# Designing a nanobody against an AtuA-related protein

The target is a bacterial AtuA-related protein: MPKVMLKDVCHARSGDKGDTVNLGLLCYDPADYDWVKQHVTAEAVLKHFAPLAKGPARRFELPNLSAFNFLIEHALDGGVTKALMIDGHGKGYSACLLEMMIDCDVAPKGLASRGHPGQPTGEAA

The starting nanobody, numbered sequentially along its chain: QVKLEESGGGSVQTGGSLRLTCAASGRTDSILVMGWFRQAPGKEREFVSGILLMFGITGYADSVKGRFTISRDNAKNTVDLQMNSLKPEDTAIYYCAAQPPEESSAFTEEGGYWGQGTQVTVSS

Structure prediction before any mutation:
């Protein structure tokens, strides 16, 4: 079974409000949107951050942007940004999310051709 | 609830420019994404552009890429669509749309909050 690291498929950004973390996940290649939708569920994301985040986690689908927005509630006491130096990862939520390893039956099509989608090619600004 | 008000529509000749503004009011601190859809006579409503408000990540329909630019002002709760190099095919009613977290799991032509629309007419 192929193993795929999420950073090879998507770009991510993170922010927080209180103890809720907001994650934006953007496909490099729009052709991989459905692959990401299938594998990167709110449940998978919450599990990836356990036990650091207690949830619930919600996923919002942005098909027209080839992207997803996740809200993770109760993500550490006082928010992950405030606790980054002590959480054992030393990284922001987006960097941590992108380390997710996905066991899949079929690798995403955009990974085989390895390119960035026209619009979402890197940092938002 | 969230209320969306569009402005800036009007008539322009081919090659001209227009700038649309959408102002959000009400419970605006929960809005995740805002954007624009359009509907030409006899056609289905279609996506034009969208922006993830926290991150500034943008997306565009292929038909408008390179001609339209979406931008945000989070302090004013507005989103602008700068439309350059307009073509007769861009003639439509343009609707502002927003997705707060409690309304829908997907940002599409079927869900979220909508403005009343503003007419854009591009003549030859």
């Amino acid at each position: 079974m192929p193993k795929v690291m999420l950073k090879d498929v998507c770009h991510a950004r993170s922010g927080d409000k209180g103890d809720t973390v907001n994650l934006g996940l953007l496909c490099y290649d729009p052709a991989d949107y459905d692959w990401v939708k299938q594998h990167v569920t709110a449940e998978a994301v919450l599990k990836h951050f356990a036990p650091l985040a207690k949830g619930p986690a919600r996923r919002f689908e942005l098909p027209n942007l080839s992207a997803f927005n996740f809200l993770i509630e109760h993500a550490l006491d006082g928010g992950v940004t405030k606790a980054l130096m002590i959480d054992g990862h030393g990284k922001g939520y987006s960097a941590c999310l992108l380390e997710m390893m996905i066991d899949c039956d079929v690798a995403p099509k955009g990974l085989a051709s390895r390119g960035h989608p026209g619009q979402p090619t890197g940092e938002a600004a | 609830q969230v209320k969306l008000e569009e402005s800036g529509g009007g008539s322009v000749q081919t090659g001209g420019s227009l700038r649309l503004t959408c102002a959000a009011s009400g419970r605006t601190d929960s809005i995740l994404v805002m954007g624009w859809f359009r509907q030409a006579p006899g056609k289905e409503r279609e996506f034009v552009s969208g922006i993830l408000l926290m991150f500034g990540i943008t997306g565009y329909a292929d038909s408008v890429k390179g001609r339209f630019t979406i931008s945000r002002d989070n302090a004013k709760n507005t989103v602008d669509l700068q439309m350059n190099s307009l073509k007769p095919e861009d003639t439509a009613i343009y609707y502002c749309a927003a997705q707060p977290p409690e309304e829908s799991s997907a940002f599409t032509e079927e869900g979220g909050y909508w403005g009343q629309g503003t007419q854009v007419t591009v003549s030859s």

All structures and outcomes here are computed, not measured, so real binding may differ.

## CDR1 and binder position 101

The first round makes S30N/P101I. The binder's S30, in CDR1, has no steady contact, while P101, in CDR3, rests against target L71 and forms a backbone hydrogen bond to target R58. The binder is now predicted to bind more readily, and both changes enter the baseline. I101 lies against target F60 and L71 but lacks the R58 bond, and N30 finds no steady partner. Isoleucine plausibly suits this greasy patch, but the pair of changes leaves the credit unassigned.

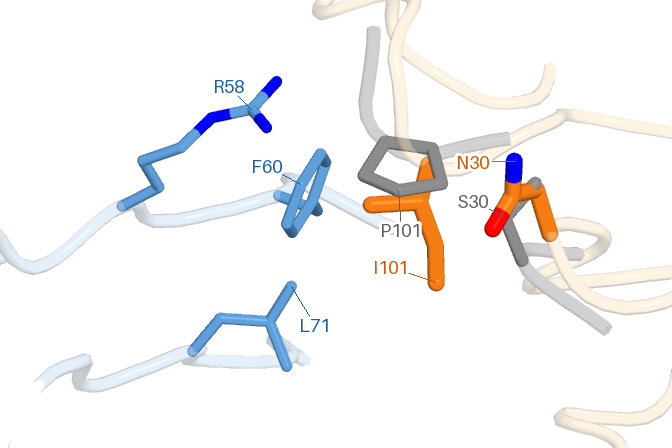
P101I/S30N near target R58, F60 and L71, with old side chains in gray, new ones in orange and target residues in blue. Throughout, dashed lines are the polar contacts of just the one model drawn; the text follows the consensus of the predictions, so the two can differ.

Next, I101P swaps that isoleucine, with its target F60 and L71 contacts, back to proline. Predicted binding is preserved, and the baseline keeps I101. Proline regains the R58 bond and touches F60, apparently an even trade. This hints that S30N mattered in the earlier gain, though its contacts don't show how.

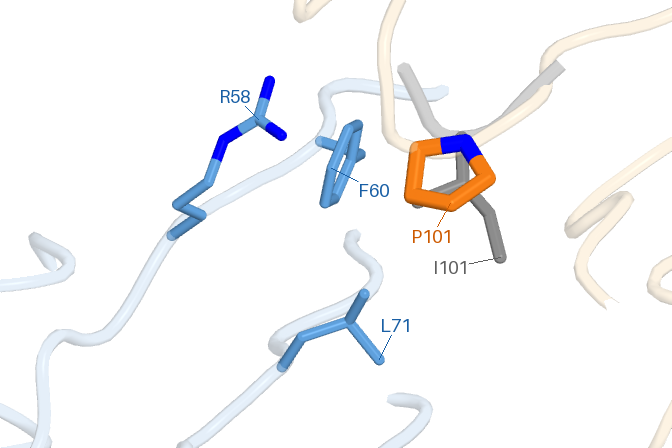
I101P beside target R58, F60 and L71.

I101Y puts an aromatic ring in place of the same isoleucine. This variant gains predicted affinity and becomes the baseline. Y101 keeps both hydrophobic contacts and adds a hydrogen bond to target N22. Tyrosine likely fits because its ring can cover nonpolar surface while its hydroxyl reaches a polar neighbor.

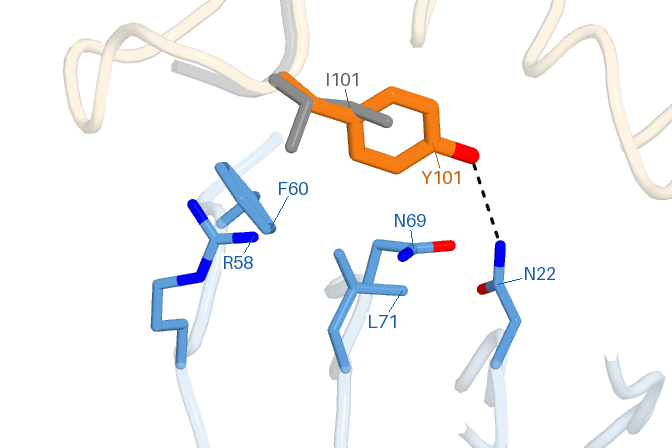
I101Y among target N22, R58, F60, N69 and L71.

## The loops along the target's strands

L32F/F55L/E103D/S104H touches all three binding loops. In CDR1, L32 meets target F60 and N69. In CDR2, F55 spreads over target R13, S14, N22, L23 and G24, while CDR3's E103 and S104 only graze the target around F60. The model leaves the interface about as strong as before, so the baseline stands. F32 adds target L62, L55 gives up G24 but makes a backbone hydrogen bond to R13, and D103 and H104 have no steady contacts. Gains and losses may cancel.

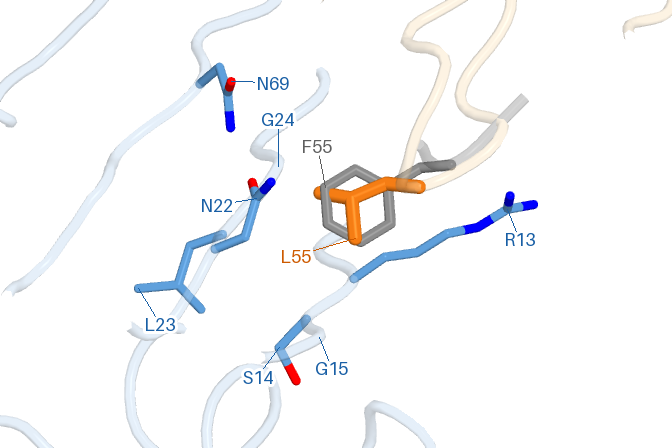
F55L against target R13 to G15, N22 to G24, and N69.

M54A/A106T alters CDR2's M54, which lies on target G15 and N22, and CDR3's A106, which lies on target E61 and P63. Computed binding holds steady, and neither change is kept. A54 only brushes N22, and T106 retains P63. The long methionine side chain seems dispensable here.

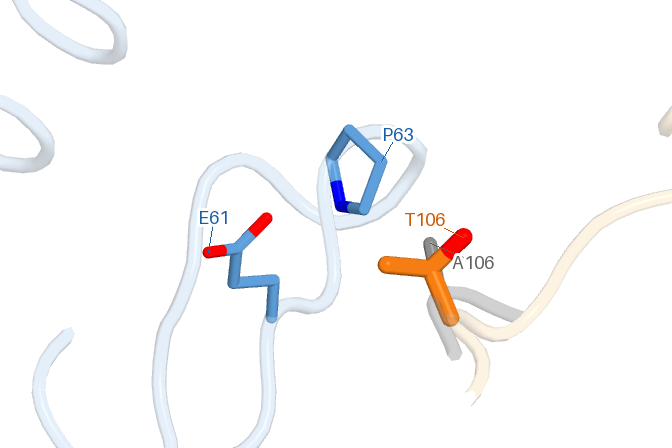
A106T near target E61 and P63.

A106T/G112A again replaces the alanine at target E61 and P63, along with a CDR3 glycine that has no steady contact. Against the baseline, the prediction is a tie, so nothing carries forward. T106 just grazes E61 and A112 finds no partner, suggesting that neither position contributes much in this pose.

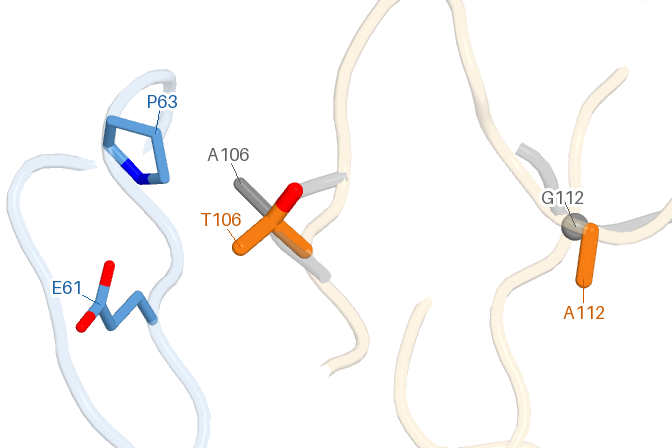
A106T/G112A, shown with target E61 and P63.

V33E/M54Q brings polar side chains to CDR1's V33, which touches target L62, and to M54, over target G15 and N22. The binder is expected to bind as before, and the baseline stays. E33 reaches target L62 and L65, perhaps through the nonpolar stem of its side chain. Q54 hardly touches N22, another sign that methionine is optional.

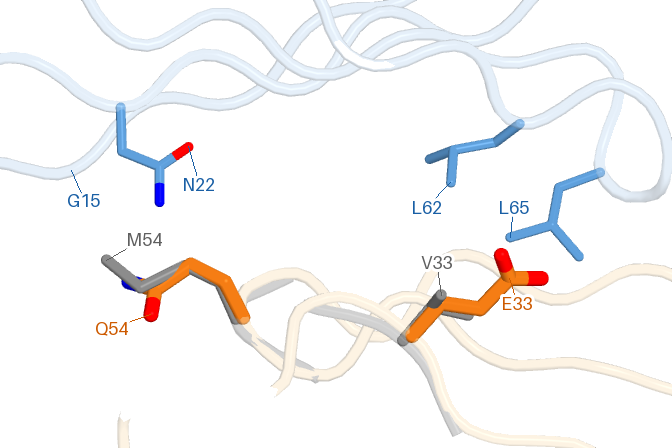
V33E/M54Q with target G15, N22, L62 and L65.

Q99L changes a CDR3 glutamine that has no steady target contact in the baseline. Predicted binding is impaired, and the change is dropped. L99 makes no steady contact either, and the binder's A106 loses target P63. Direct contacts don't explain the loss, though glutamine may help shape the loop.

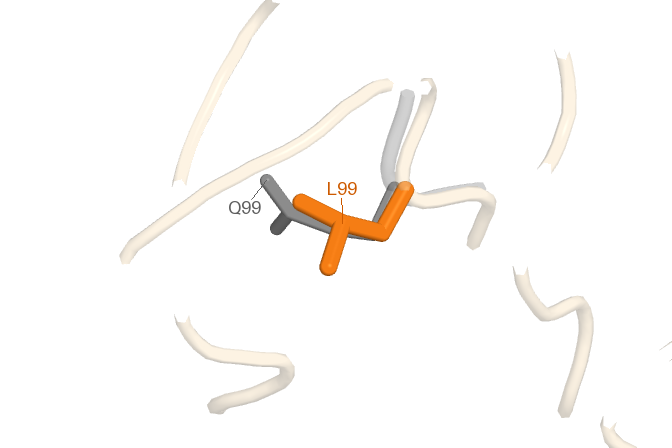
Q99L, with no target residue close enough to draw.

## CDR2, CDR3 and the target's helix

I57L/G59L/Y101F/A106M spans two loops. In CDR2, I57 rests on target L26, and G59 skims the helical target residues N64 and L65. In CDR3, Y101 engages target N22, F60 and L71, and A106 meets E61 and P63. The variant suffers a large loss of predicted affinity and is set aside. The model cannot place it reliably, so its contacts are unknown. Removing the tyrosine hydroxyl or crowding position 59 could be responsible, but no single change can be blamed.

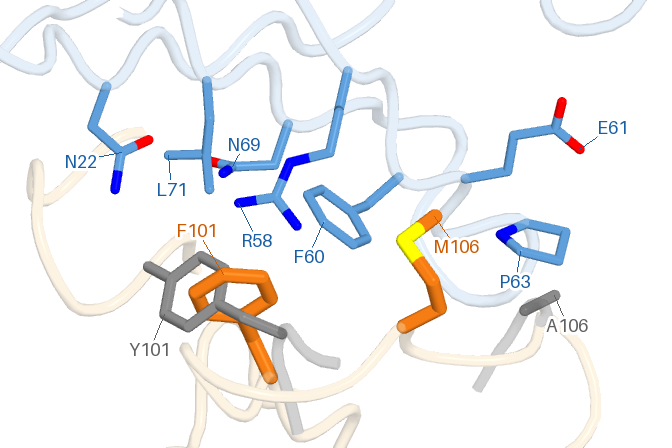
Y101F/A106M with target N22, R58, F60, E61, P63, N69 and L71.

G50A/I51P/L52Y/I57L stays within CDR2, where G50 and I51 brush target L65, L52 sits on target L62, and I57 on target L26. The model predicts a much weaker interface, and the baseline is unchanged. Again, no dependable pose emerges. Proline could disrupt the binder's backbone, or tyrosine could be too bulky. I57L appears in both of these sets but is never tested alone.

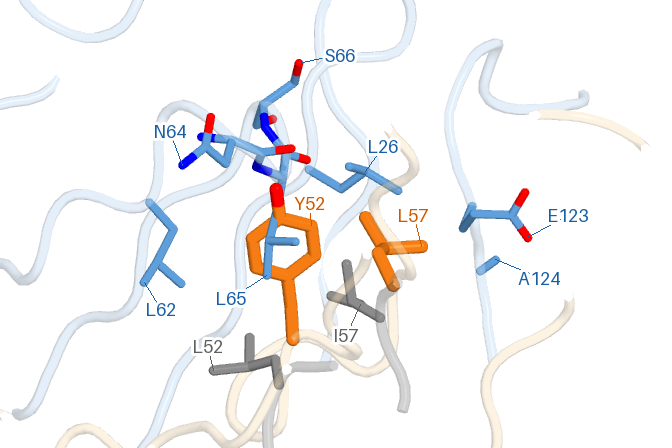
L52Y/I57L laid onto the earlier design's pose, near target L26, L62, N64 to S66, E123 and A124.

G56D adds a charge at a CDR2 glycine that lightly touches A125, the last residue of the target sequence. Predicted binding is steady, and the glycine stays. D56 has no lasting contact, so it probably faces solvent.

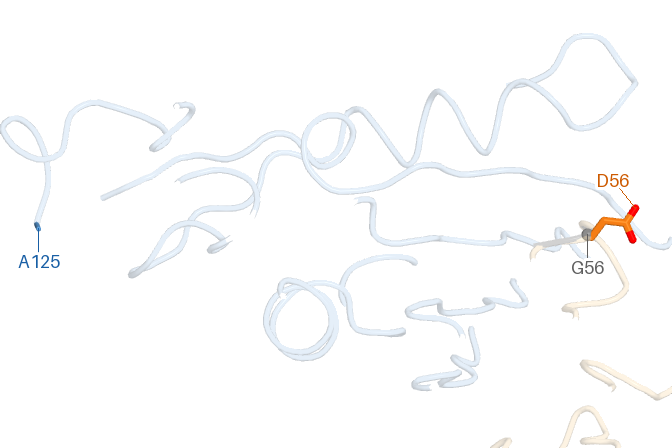
G56D near target A125.

G56D/G59D repeats that change and also replaces the binder glycine skimming target N64 and L65. The predicted advantage goes to the baseline, which is retained. D56 still has no partner, and D59 only grazes the helix. Since G56D alone is neutral, G59D is the likely cause. Position 59 may need glycine's small size or flexibility, which would also fit the loss in the set containing G59L.

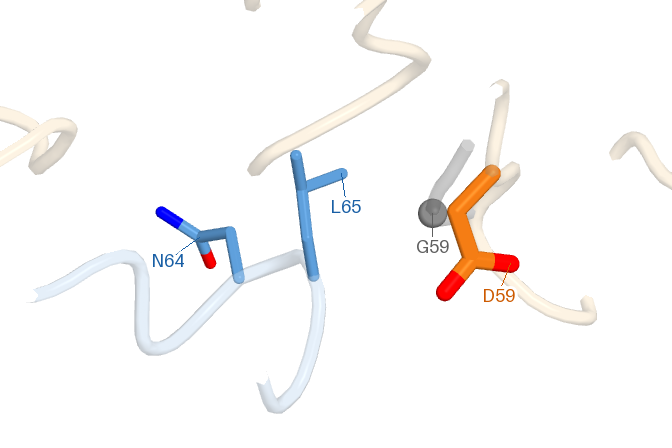
G59D beside target N64 and L65.

A106T now comes alone, replacing the alanine against target E61 and P63. The binder is predicted to bind as before, and the baseline keeps A106. T106 holds only the E61 contact, so this pose seems to tolerate the extra bulk without benefiting.

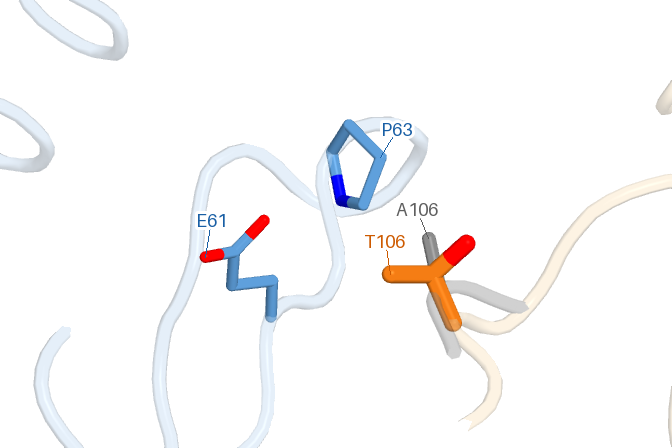
A106T with target E61 and P63.

## CDR2 and the target's tail

G50L/L52S/T58H/T108D makes three CDR2 changes and one in CDR3. G50 brushes target L65, L52 lies on target L62, T58 grazes target L65 and E123, and T108 has no steady contact. Predicted binding improves, and all four changes join the baseline.

L50 now fits against target N64 and L65. H58 lies along target E123, makes backbone-to-backbone hydrogen bonds with G122 and A124, and adds a further bond to the G122 backbone. S52 and D108 have no steady partners. Elsewhere, binder I57 gains target G24, and binder S104 pairs with the backbone of target E61. Filling space at the helix and securing the tail are plausible reasons for the gain, though no change is isolated.

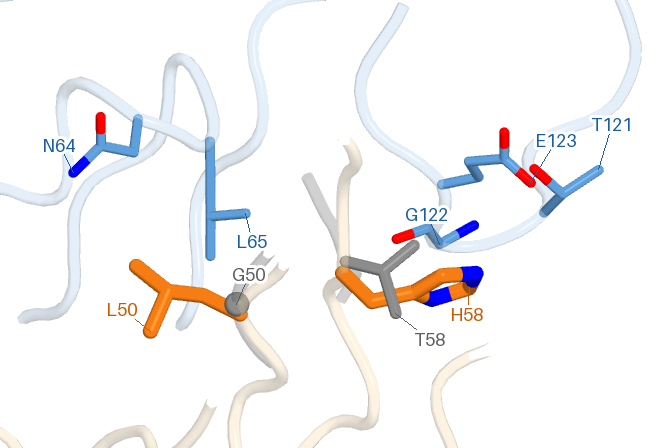
T58H/G50L with target N64, L65, T121, G122 and E123.

## CDR3 and target residues R58 to P63

Y101R replaces the binder tyrosine that covers target F60 and L71, hydrogen bonds to N22 and, in this baseline, bonds through its backbone to R58. The variant loses a great deal of predicted affinity and is discarded. R101 keeps F60 and the backbone bond, but loses N22 and L71 and brings a positive charge close to target R58. Repulsion probably compounds the lost contacts, since uncharged proline and isoleucine were both tolerated earlier.

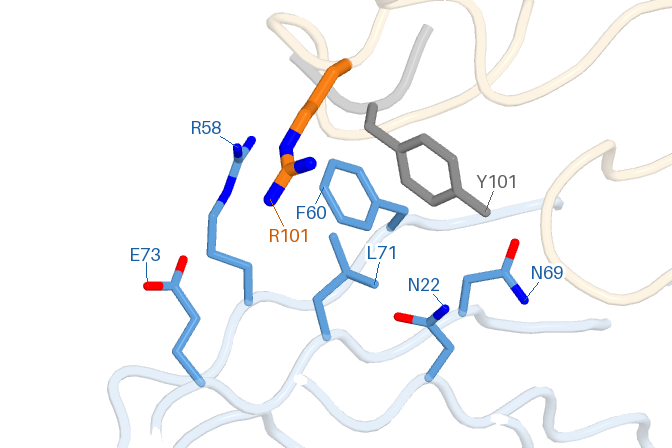
Y101R among target N22, R58, F60, N69, L71 and E73.

A106T is made on the current baseline, where A106 has no steady target contact. The model predicts a far weaker interface, so alanine stays. T106 hydrogen bonds to target E61 and touches P63, but the pose shifts. Binder L32 loses target N69, L50 loses N64, and F55 loses its backbone bond to R13. Threonine was neutral on the earlier baseline, so its cost seems to depend on the surrounding design, with local gains perhaps displacing more useful contacts.

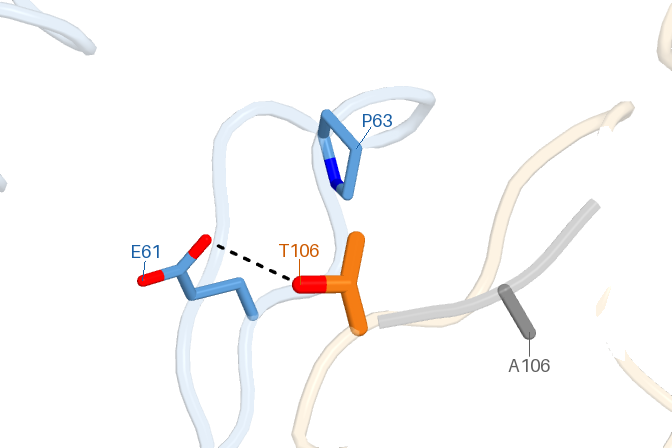
A106T near target E61 and P63, with the old binder laid onto the new pose.

## The whole interface

The best design carries S30N/G50L/L52S/T58H/P101Y/T108D and is predicted to bind far better than the start, with a confidently modelled interface: QVKLEESGGGSVQTGGSLRLTCAASGRTDNILVMGWFRQAPGKEREFVSLISLMFGIHGYADSVKGRFTISRDNAKNTVDLQMNSLKPEDTAIYYCAAQPYEESSAFDEEGGYWGQGTQVTVSS

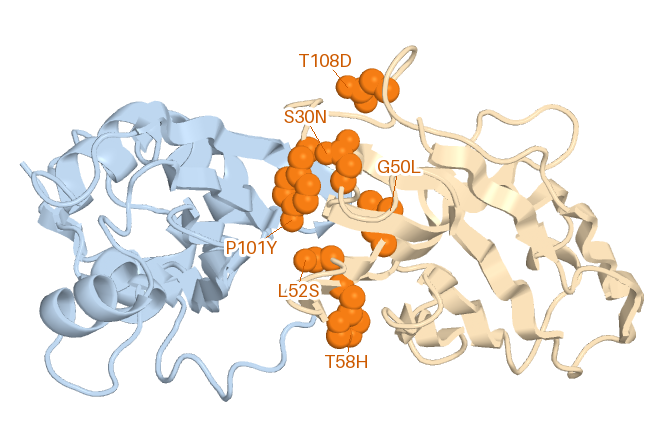
The final complex, with the target in pale blue, the binder in pale orange and side chains that differ from the start as orange spheres.

The predictions favor tyrosine at binder position 101, where it covers target F60 and L71 and hydrogen bonds to N22. Hydrophobic side chains at binder positions 32, 33, 55 and 57 cover the neighboring strands, although several substitutions there are tolerated in combination, and position 54 is permissive.

At the target's helix, the favored design uses F47 and L50. At the tail it uses H58, supported by framework Y60 against target E123 and framework K65 bonding to the A125 backbone. The evidence for L50 and H58 comes from a group of changes made together.

The predictions also favor keeping binder N30, G59, Q99 and, in this design, A106, even though they make little direct contact. They argue against a positive charge at binder position 101, close to target R58, and against local contacts that come at the price of shifting the whole pose.